# Minibinder mutations at a strand-and-loop site on a cupin barrel

A glutamate on one of the target's strands sits beside loops rich in proline and glycine, placing a negative charge next to nonpolar rings and accessible backbone. The target is a Cupin 2 conserved barrel domain protein from the Terrabacteria group, and the binder is a helical minibinder of 83 residues.

Target sequence: MQVIRKGSAPVERGTTFTGETTLERYLAGGAEGISLSVVHFKDGSRTHWHEHPGEQILFILEGRGRVGTEDEEIEVGPGDVIYTGPGERHWHGAAPGASMTHISITRGGPPVWGEPPE

Starting binder sequence: SLLEQRLADALRRLRKALPKADRNPFAAAFIRAFHRVQEEMGPGADPAEVERRIRERARGALEPFFERYPHVRRLFDEIFGPR

Helix 1 of the binder meets the target's Glu51, Gly87, Arg89 and Glu115, while helix 2 runs across target residues including Pro53, Pro86, Pro110 and Val112. All structures, and all gains, losses or ties in binding, are computed rather than measured. Each design adds binder mutations to the running best, initially the starting sequence.

## Design 1: p.Ala8Lys

Lysine replaces Ala8 in helix 1, which only grazes the target's Val112, Trp113 and Gly114. Predicted binding is weaker.

The lysine gains no firmer contact. The binder's Arg12 loses its salt bridge to target Glu115, and its Leu11 shifts from target Glu51 to Val112. Disturbing helix 1 may cost more than a new salt bridge between binder Arg36 and target Glu32 repays.

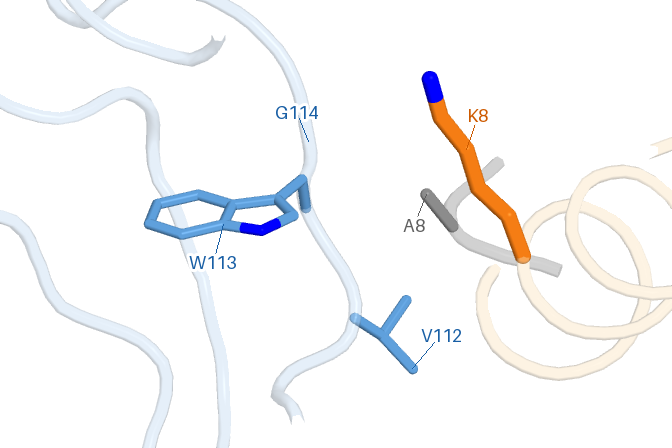
The p.Ala8Lys site, with the old side chain gray, the new one orange, and target Val112, Trp113 and Gly114 blue. These views use one predicted model apiece and draw its polar contacts as dashes; the text goes by what most predictions agree on, which may be fewer bonds.

## Design 2: p.Leu11Phe, p.Arg15Asn, p.Asn24Tyr

In helix 1, Leu11 rests on target Glu51, while Arg15 lies against target Arg89 and hydrogen-bonds to the Gly87 backbone. Asn24 in helix 2 touches target Gly87 and Glu88. Mutating all three is predicted to diminish binding greatly.

No reliable bound arrangement emerges. The aromatic rings may crowd the interface, and asparagine may lack arginine's reach, but these effects cannot be separated.

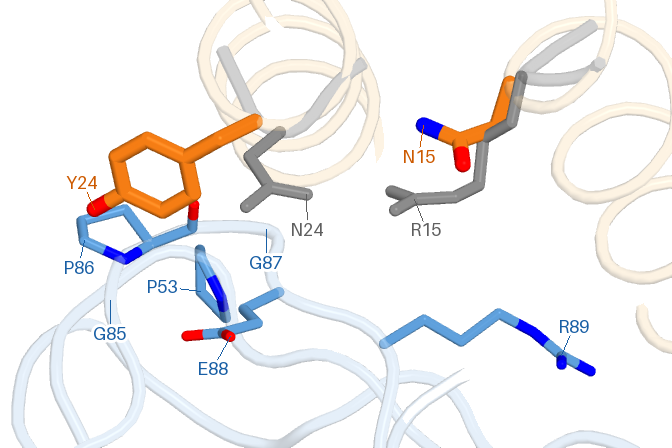
The p.Asn24Tyr and p.Arg15Asn mutations laid onto the earlier pose, near target Pro86, Gly87, Glu88 and Arg89.

## Design 3: p.Arg12Tyr, p.Ile31Leu, p.His35Tyr

Binder Arg12 pairs with target Glu115, close to the like-charged Arg89. In helix 2, Ile31 sits against target Glu51, Pro53 and Val112, while His35 touches target Pro53 and Pro110 and hydrogen-bonds to the latter's backbone. The mutations are predicted to be tolerated, without displacing the running best.

Tyr12 gives up the salt bridge and leans on target Arg89. Leu31 keeps isoleucine's partners and adds target His52. Tyr35 contacts target Pro110 and Val112 and hydrogen-bonds to the Pro111 backbone. Gains and losses plausibly cancel.

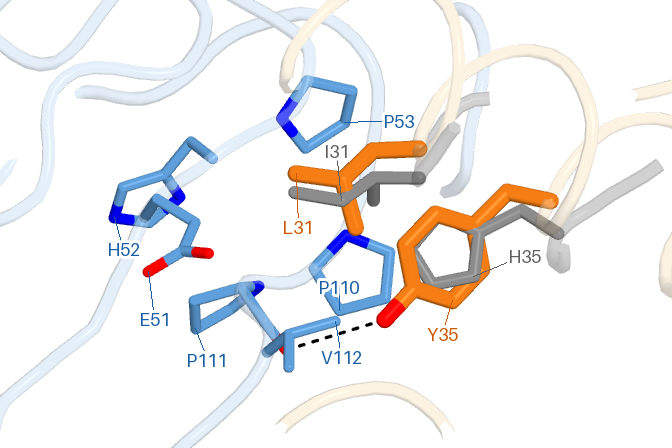
The p.Ile31Leu and p.His35Tyr mutations beside target Glu51, His52, Pro53, Pro110, Pro111 and Val112.

## Design 4: p.Arg12Lys, p.Ala27Ser

Binder Arg12, the partner of target Glu115, becomes lysine. Ala27, which lies against target Gly87 from helix 2, gains a hydroxyl. The modelled interaction gets stronger, and this becomes the running best.

Lys12 retains the salt bridge, while Ser27 stays on Gly87 and adds a hydrogen bond to target Glu51. Binder Arg15 also gains a salt bridge to target Glu70. A small donor beside a carboxylate is an attractive explanation, although neither mutation is tested alone.

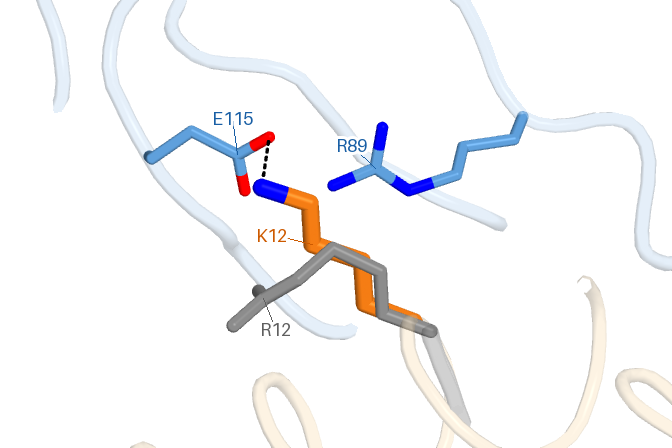
The p.Arg12Lys mutation with target Arg89 and Glu115.

## Design 5: p.Ala21Glu, p.His35Asn, p.Gln38Ala

Within helix 2, Ala21 and Gln38 have no lasting target contact, whereas His35 touches target Pro110 and hydrogen-bonds to its backbone. Predicted binding is essentially unchanged, so the running best stands.

Asn35 reproduces histidine's contacts, Glu21 and Ala38 stay uninvolved, and binder Ala28 gains contact with target Pro53. The tie may reflect how little the interface changes.

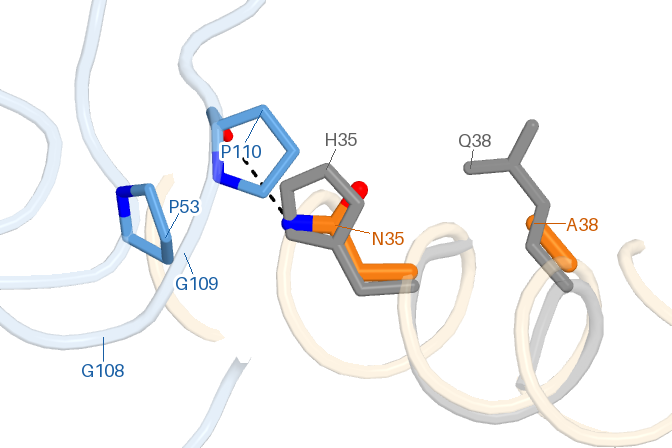
The p.His35Asn and p.Gln38Ala mutations with target Pro53, Gly108, Gly109 and Pro110.

## Design 6: p.Lys16Ala, p.Ala21Glu, p.Phe34Lys

Lys16 in helix 1 and Ala21 and Phe34 in helix 2 all lack persistent contact with the target. Replacing them is predicted to boost binding, and all three mutations enter the running best.

Only Lys34 reaches the target, lying against Val112, probably through its hydrocarbon stem. Binder His35 picks up target Gly109, although binder Arg15 and Ser27 lose their polar links to target Glu51. The added packing may help, but no single mutation can take the credit.

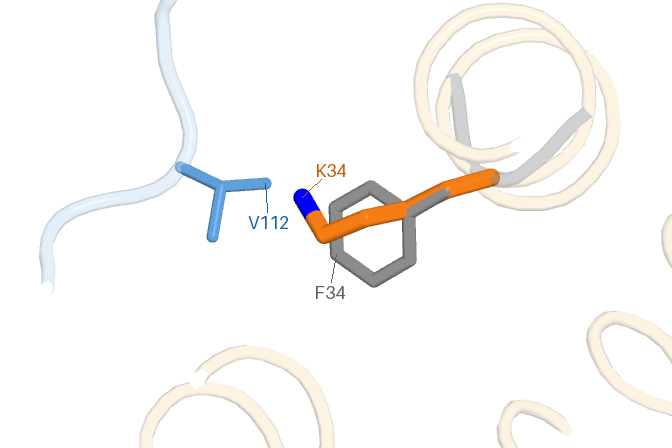
The p.Phe34Lys mutation beside target Val112.

## Design 7: p.Ala8Val, p.Ile31His

Binder Ala8 skims target Val112, Trp113 and Gly114, and binder Ile31 nestles among target Glu51, Pro53 and Val112. With valine and histidine in their places, predicted binding is far weaker.

The binder cannot be placed with confidence. A polar ring probably suits the proline and valine surface poorly, though Val8 may contribute too.

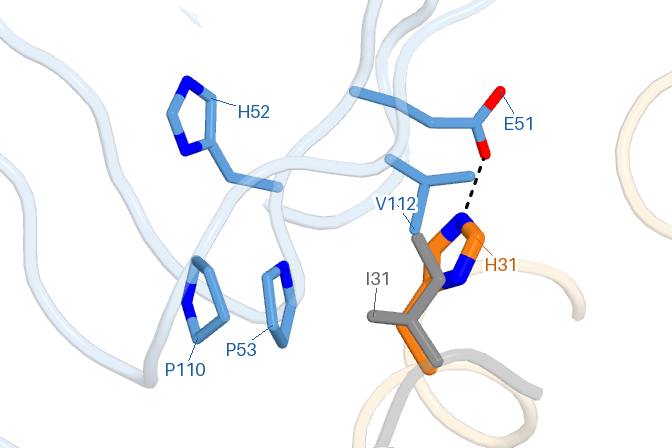
The p.Ile31His mutation among target Glu51, His52, Pro53, Pro110 and Val112.

## Design 8: p.Lys12Asn, p.His35Phe

Binder Lys12 touches target Arg89 and pairs with Glu115. Binder His35 contacts target Pro53, Gly109 and Pro110 and hydrogen-bonds to the backbone of Gly108 and Pro110. This pair of mutations is predicted to be damaging.

Asn12 loses the salt bridge and hardly reaches Arg89, and binder Arg15 also leaves that residue. Phe35 lies against target Gly30, Ala31, Gly109 and Pro110, but its ring has no hydrogen-bond donor. Nonpolar contact apparently fails to replace the lost polar interactions.

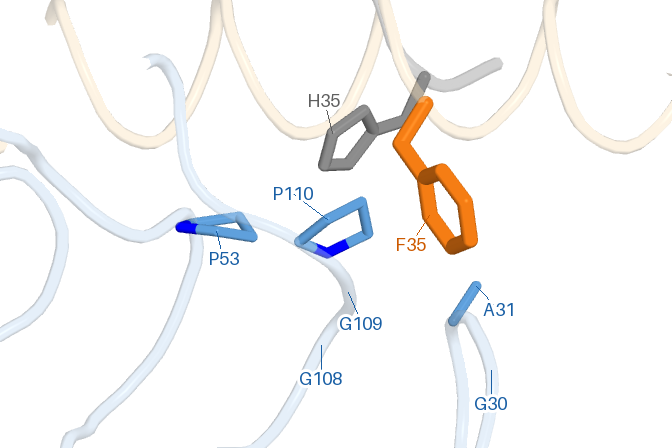
The p.His35Phe mutation with target Gly30, Ala31, Pro53 and Gly108 to Pro110.

## Design 9: p.Ser27Asp, p.Ala28Ile, p.Ile31Val

Along helix 2, Ser27 meets target Gly87, Ala28 meets target Pro53 and Pro86, and Ile31 meets target Glu51, Pro53 and Val112. The modelled interaction gets much weaker.

Without a dependable complex, the cause is uncertain. Aspartate could repel Glu51, isoleucine could crowd the prolines, and valine could leave a gap.

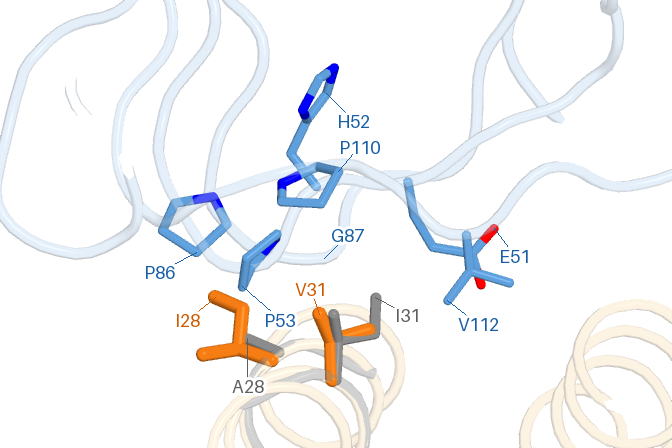
The p.Ile31Val and p.Ala28Ile mutations laid onto the earlier pose, near target Glu51, Pro53, Pro86 and Val112.

## Design 10: p.Leu11Ile, p.Asn24Lys, p.Ala28Thr

These mutations alter the binder's contacts with target Glu51 (from Leu11), Gly87 and Glu88 (from Asn24), and Pro53 and Pro86 (from Ala28). Together they are predicted to be severely damaging.

No convincing binding mode remains. Branched threonine may not fit where alanine does, but either accompanying mutation could also be responsible.

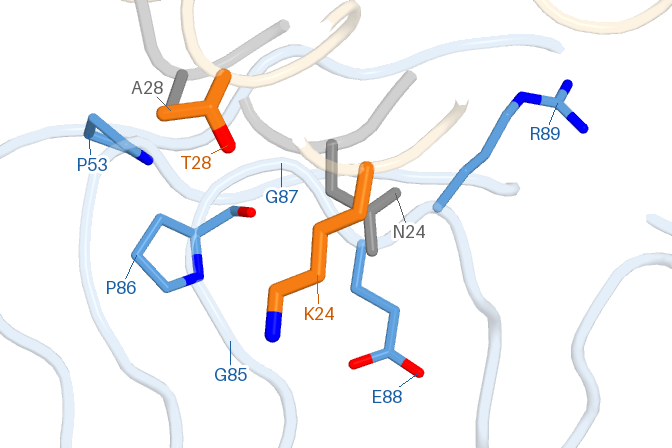
The p.Asn24Lys and p.Ala28Thr mutations beside target Pro53 and Gly85 to Arg89.

## Design 11: p.Ala28Arg

Arginine replaces binder Ala28, whose methyl group lies against target Pro53 and Pro86. Predicted binding is much weaker.

The complex loses any well-defined geometry, and here one mutation accounts for it. The space beside the prolines probably admits only a small side chain, which also fits designs 9 and 10.

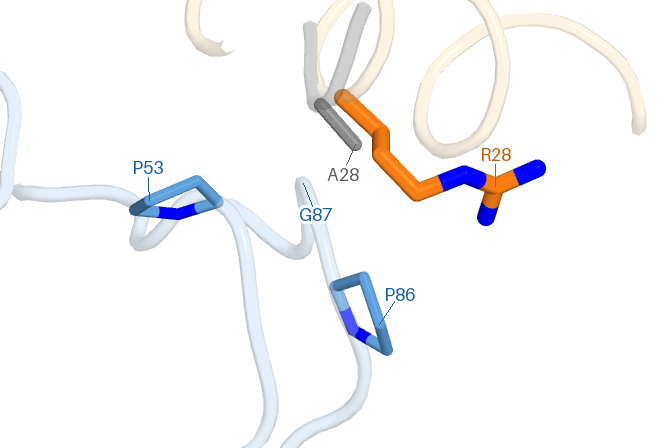
The p.Ala28Arg mutation with target Pro53, Pro86 and Gly87.

## Design 12: p.Leu11Phe, p.Asn24Arg, p.Arg32Asp

Binder Leu11 contacts target Glu51, and binder Asn24 contacts target Gly87 and Glu88. Arg32 in helix 2 hydrogen-bonds to the backbone of target Pro53. The combination is predicted to diminish binding sharply.

The new contacts cannot be read reliably. Extra bulk at positions 11 and 24 may obstruct the fit, and an aspartate side chain cannot donate arginine's hydrogen bond.

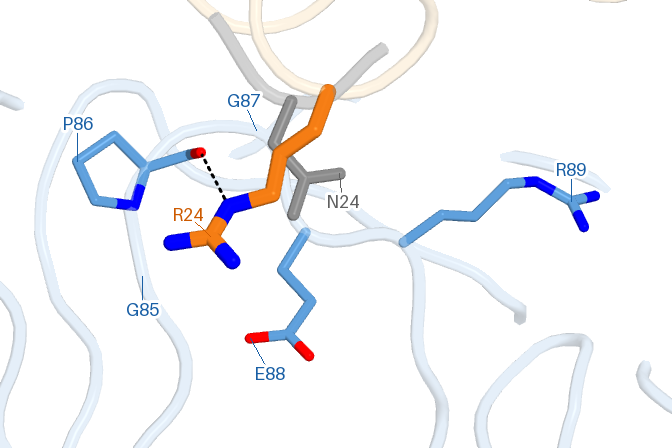
The p.Asn24Arg mutation beside target Gly85 to Arg89.

## Design 13: p.Ser27Lys

Binder Ser27, lying against target Gly87, becomes lysine. The modelled interaction gets far weaker.

No trustworthy placement is found. Although a positive charge might seem to complement nearby target Glu51, the helix probably approaches Gly87 too closely for a long side chain. Both alanine and serine fit here.

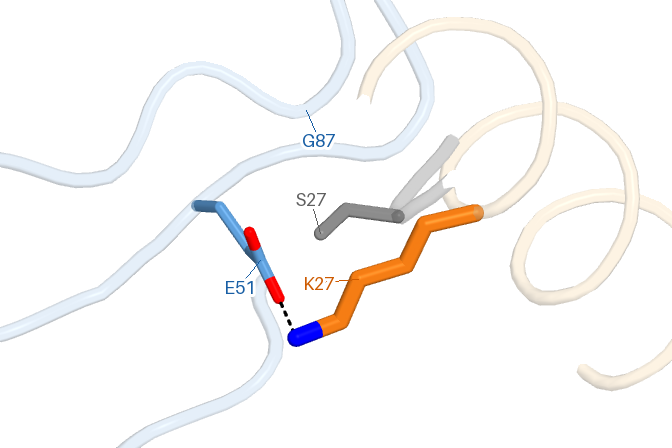
The p.Ser27Lys mutation with target Glu51 and Gly87.

## Design 14: p.His35Asn

Binder His35 touches target Pro53, Gly109 and Pro110 and hydrogen-bonds to the Gly108 and Pro110 backbone. Asparagine is predicted to be advantageous and joins the running best.

Asn35 keeps the hydrogen bonds and the Pro110 contact. Binder Arg15 and Ser27 regain their links to target Glu51, and binder Glu39 hydrogen-bonds to the backbone of target Ala31. Meanwhile, binder Lys12 loses its packing against target Arg89 and Glu115, and Arg15 its bridge to target Glu70.

The compact amide may let the helix settle more favorably. The same mutation accompanies no gain in design 5, suggesting that its value depends on the surrounding sequence.

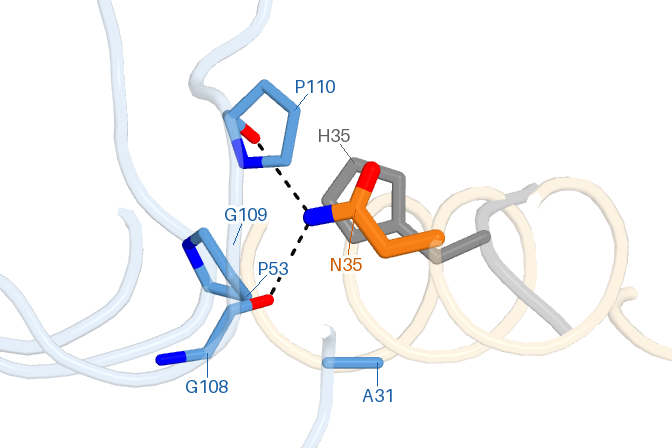
The p.His35Asn mutation with target Ala31, Pro53 and Gly108 to Pro110.

## Design 15: p.Asn35Ser

Serine replaces binder Asn35, the hydrogen-bond partner of the target's Gly108 and Pro110 backbone. This is predicted to diminish binding.

Ser35 only brushes target Ala31, Pro53, Gly108 and Pro110, and binder Ala28 loses contact with Pro53. Serine is probably too short to make the backbone hydrogen bonds.

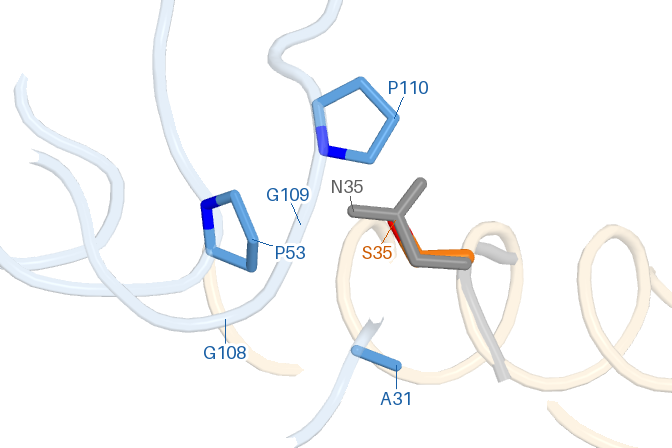
The p.Asn35Ser mutation with target Ala31, Pro53 and Gly108 to Pro110.

## Design 16: p.Ile31Thr, p.Arg36Tyr

In helix 2, Ile31 covers target Glu51, Pro53 and Val112, and Arg36 forms a salt bridge with target Glu32. With both replaced, predicted binding is weaker.

Thr31 keeps Pro53 and Val112 but trades Glu51 for target Pro111. Tyr36 loses the salt bridge and scarcely reaches target Ala31. Reduced nonpolar bulk, the missing charge pair, or both could explain the result.

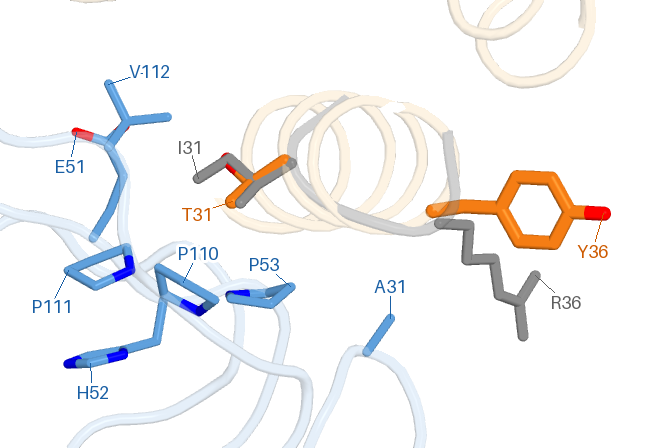
The p.Ile31Thr and p.Arg36Tyr mutations near target Ala31, Glu51, Pro53, Pro111 and Val112.

## The overall best design

Design 14 is the overall best, with predicted binding far stronger than at the start and a confidently modelled interface. It carries p.Arg12Lys, p.Lys16Ala, p.Ala21Glu, p.Ala27Ser, p.Phe34Lys and p.His35Asn.

Final binder sequence: SLLEQRLADALKRLRAALPKEDRNPFSAAFIRAKNRVQEEMGPGADPAEVERRIRERARGALEPFFERYPHVRRLFDEIFGPR

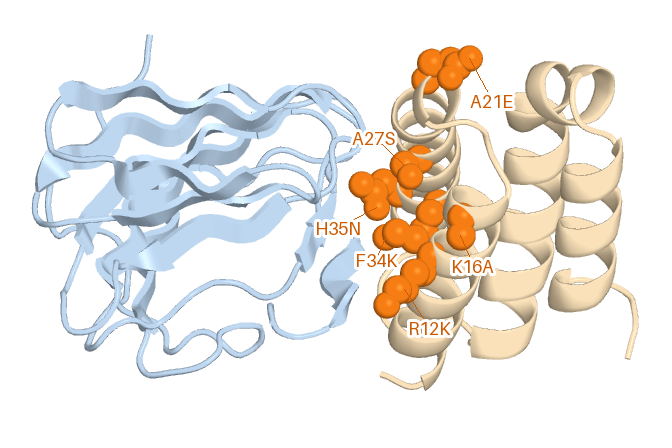
The final complex, with the target pale blue, the binder pale orange, and side chains that differ from the start as orange spheres.

## What this target wants from a binder

The predictions favor a closely fitting helix 2. Binder positions 27 and 28 do best when small, with serine reaching target Glu51 and alanine lying against target Pro53 and Pro86. Position 31 suits an aliphatic side chain, isoleucine or perhaps leucine, over target Pro53 and Val112. Position 35 suits a donor long enough to reach the backbone around target Pro110, preferably asparagine.

Around this core, the favored design pairs binder Lys12 with target Glu115, Arg15 with Glu51, Lys20 with Asp71, and Arg32 and Arg36 with Glu32. Binder Leu11 and Lys34 add packing against target Val112.

The clearest things to avoid are long, charged side chains at binder positions 27 and 28, serine at 35 and lysine at 8. Combined mutations also argue, less directly, against polar residues at 31, removing the salt bridges, and replacing binder Leu11 or Asn24.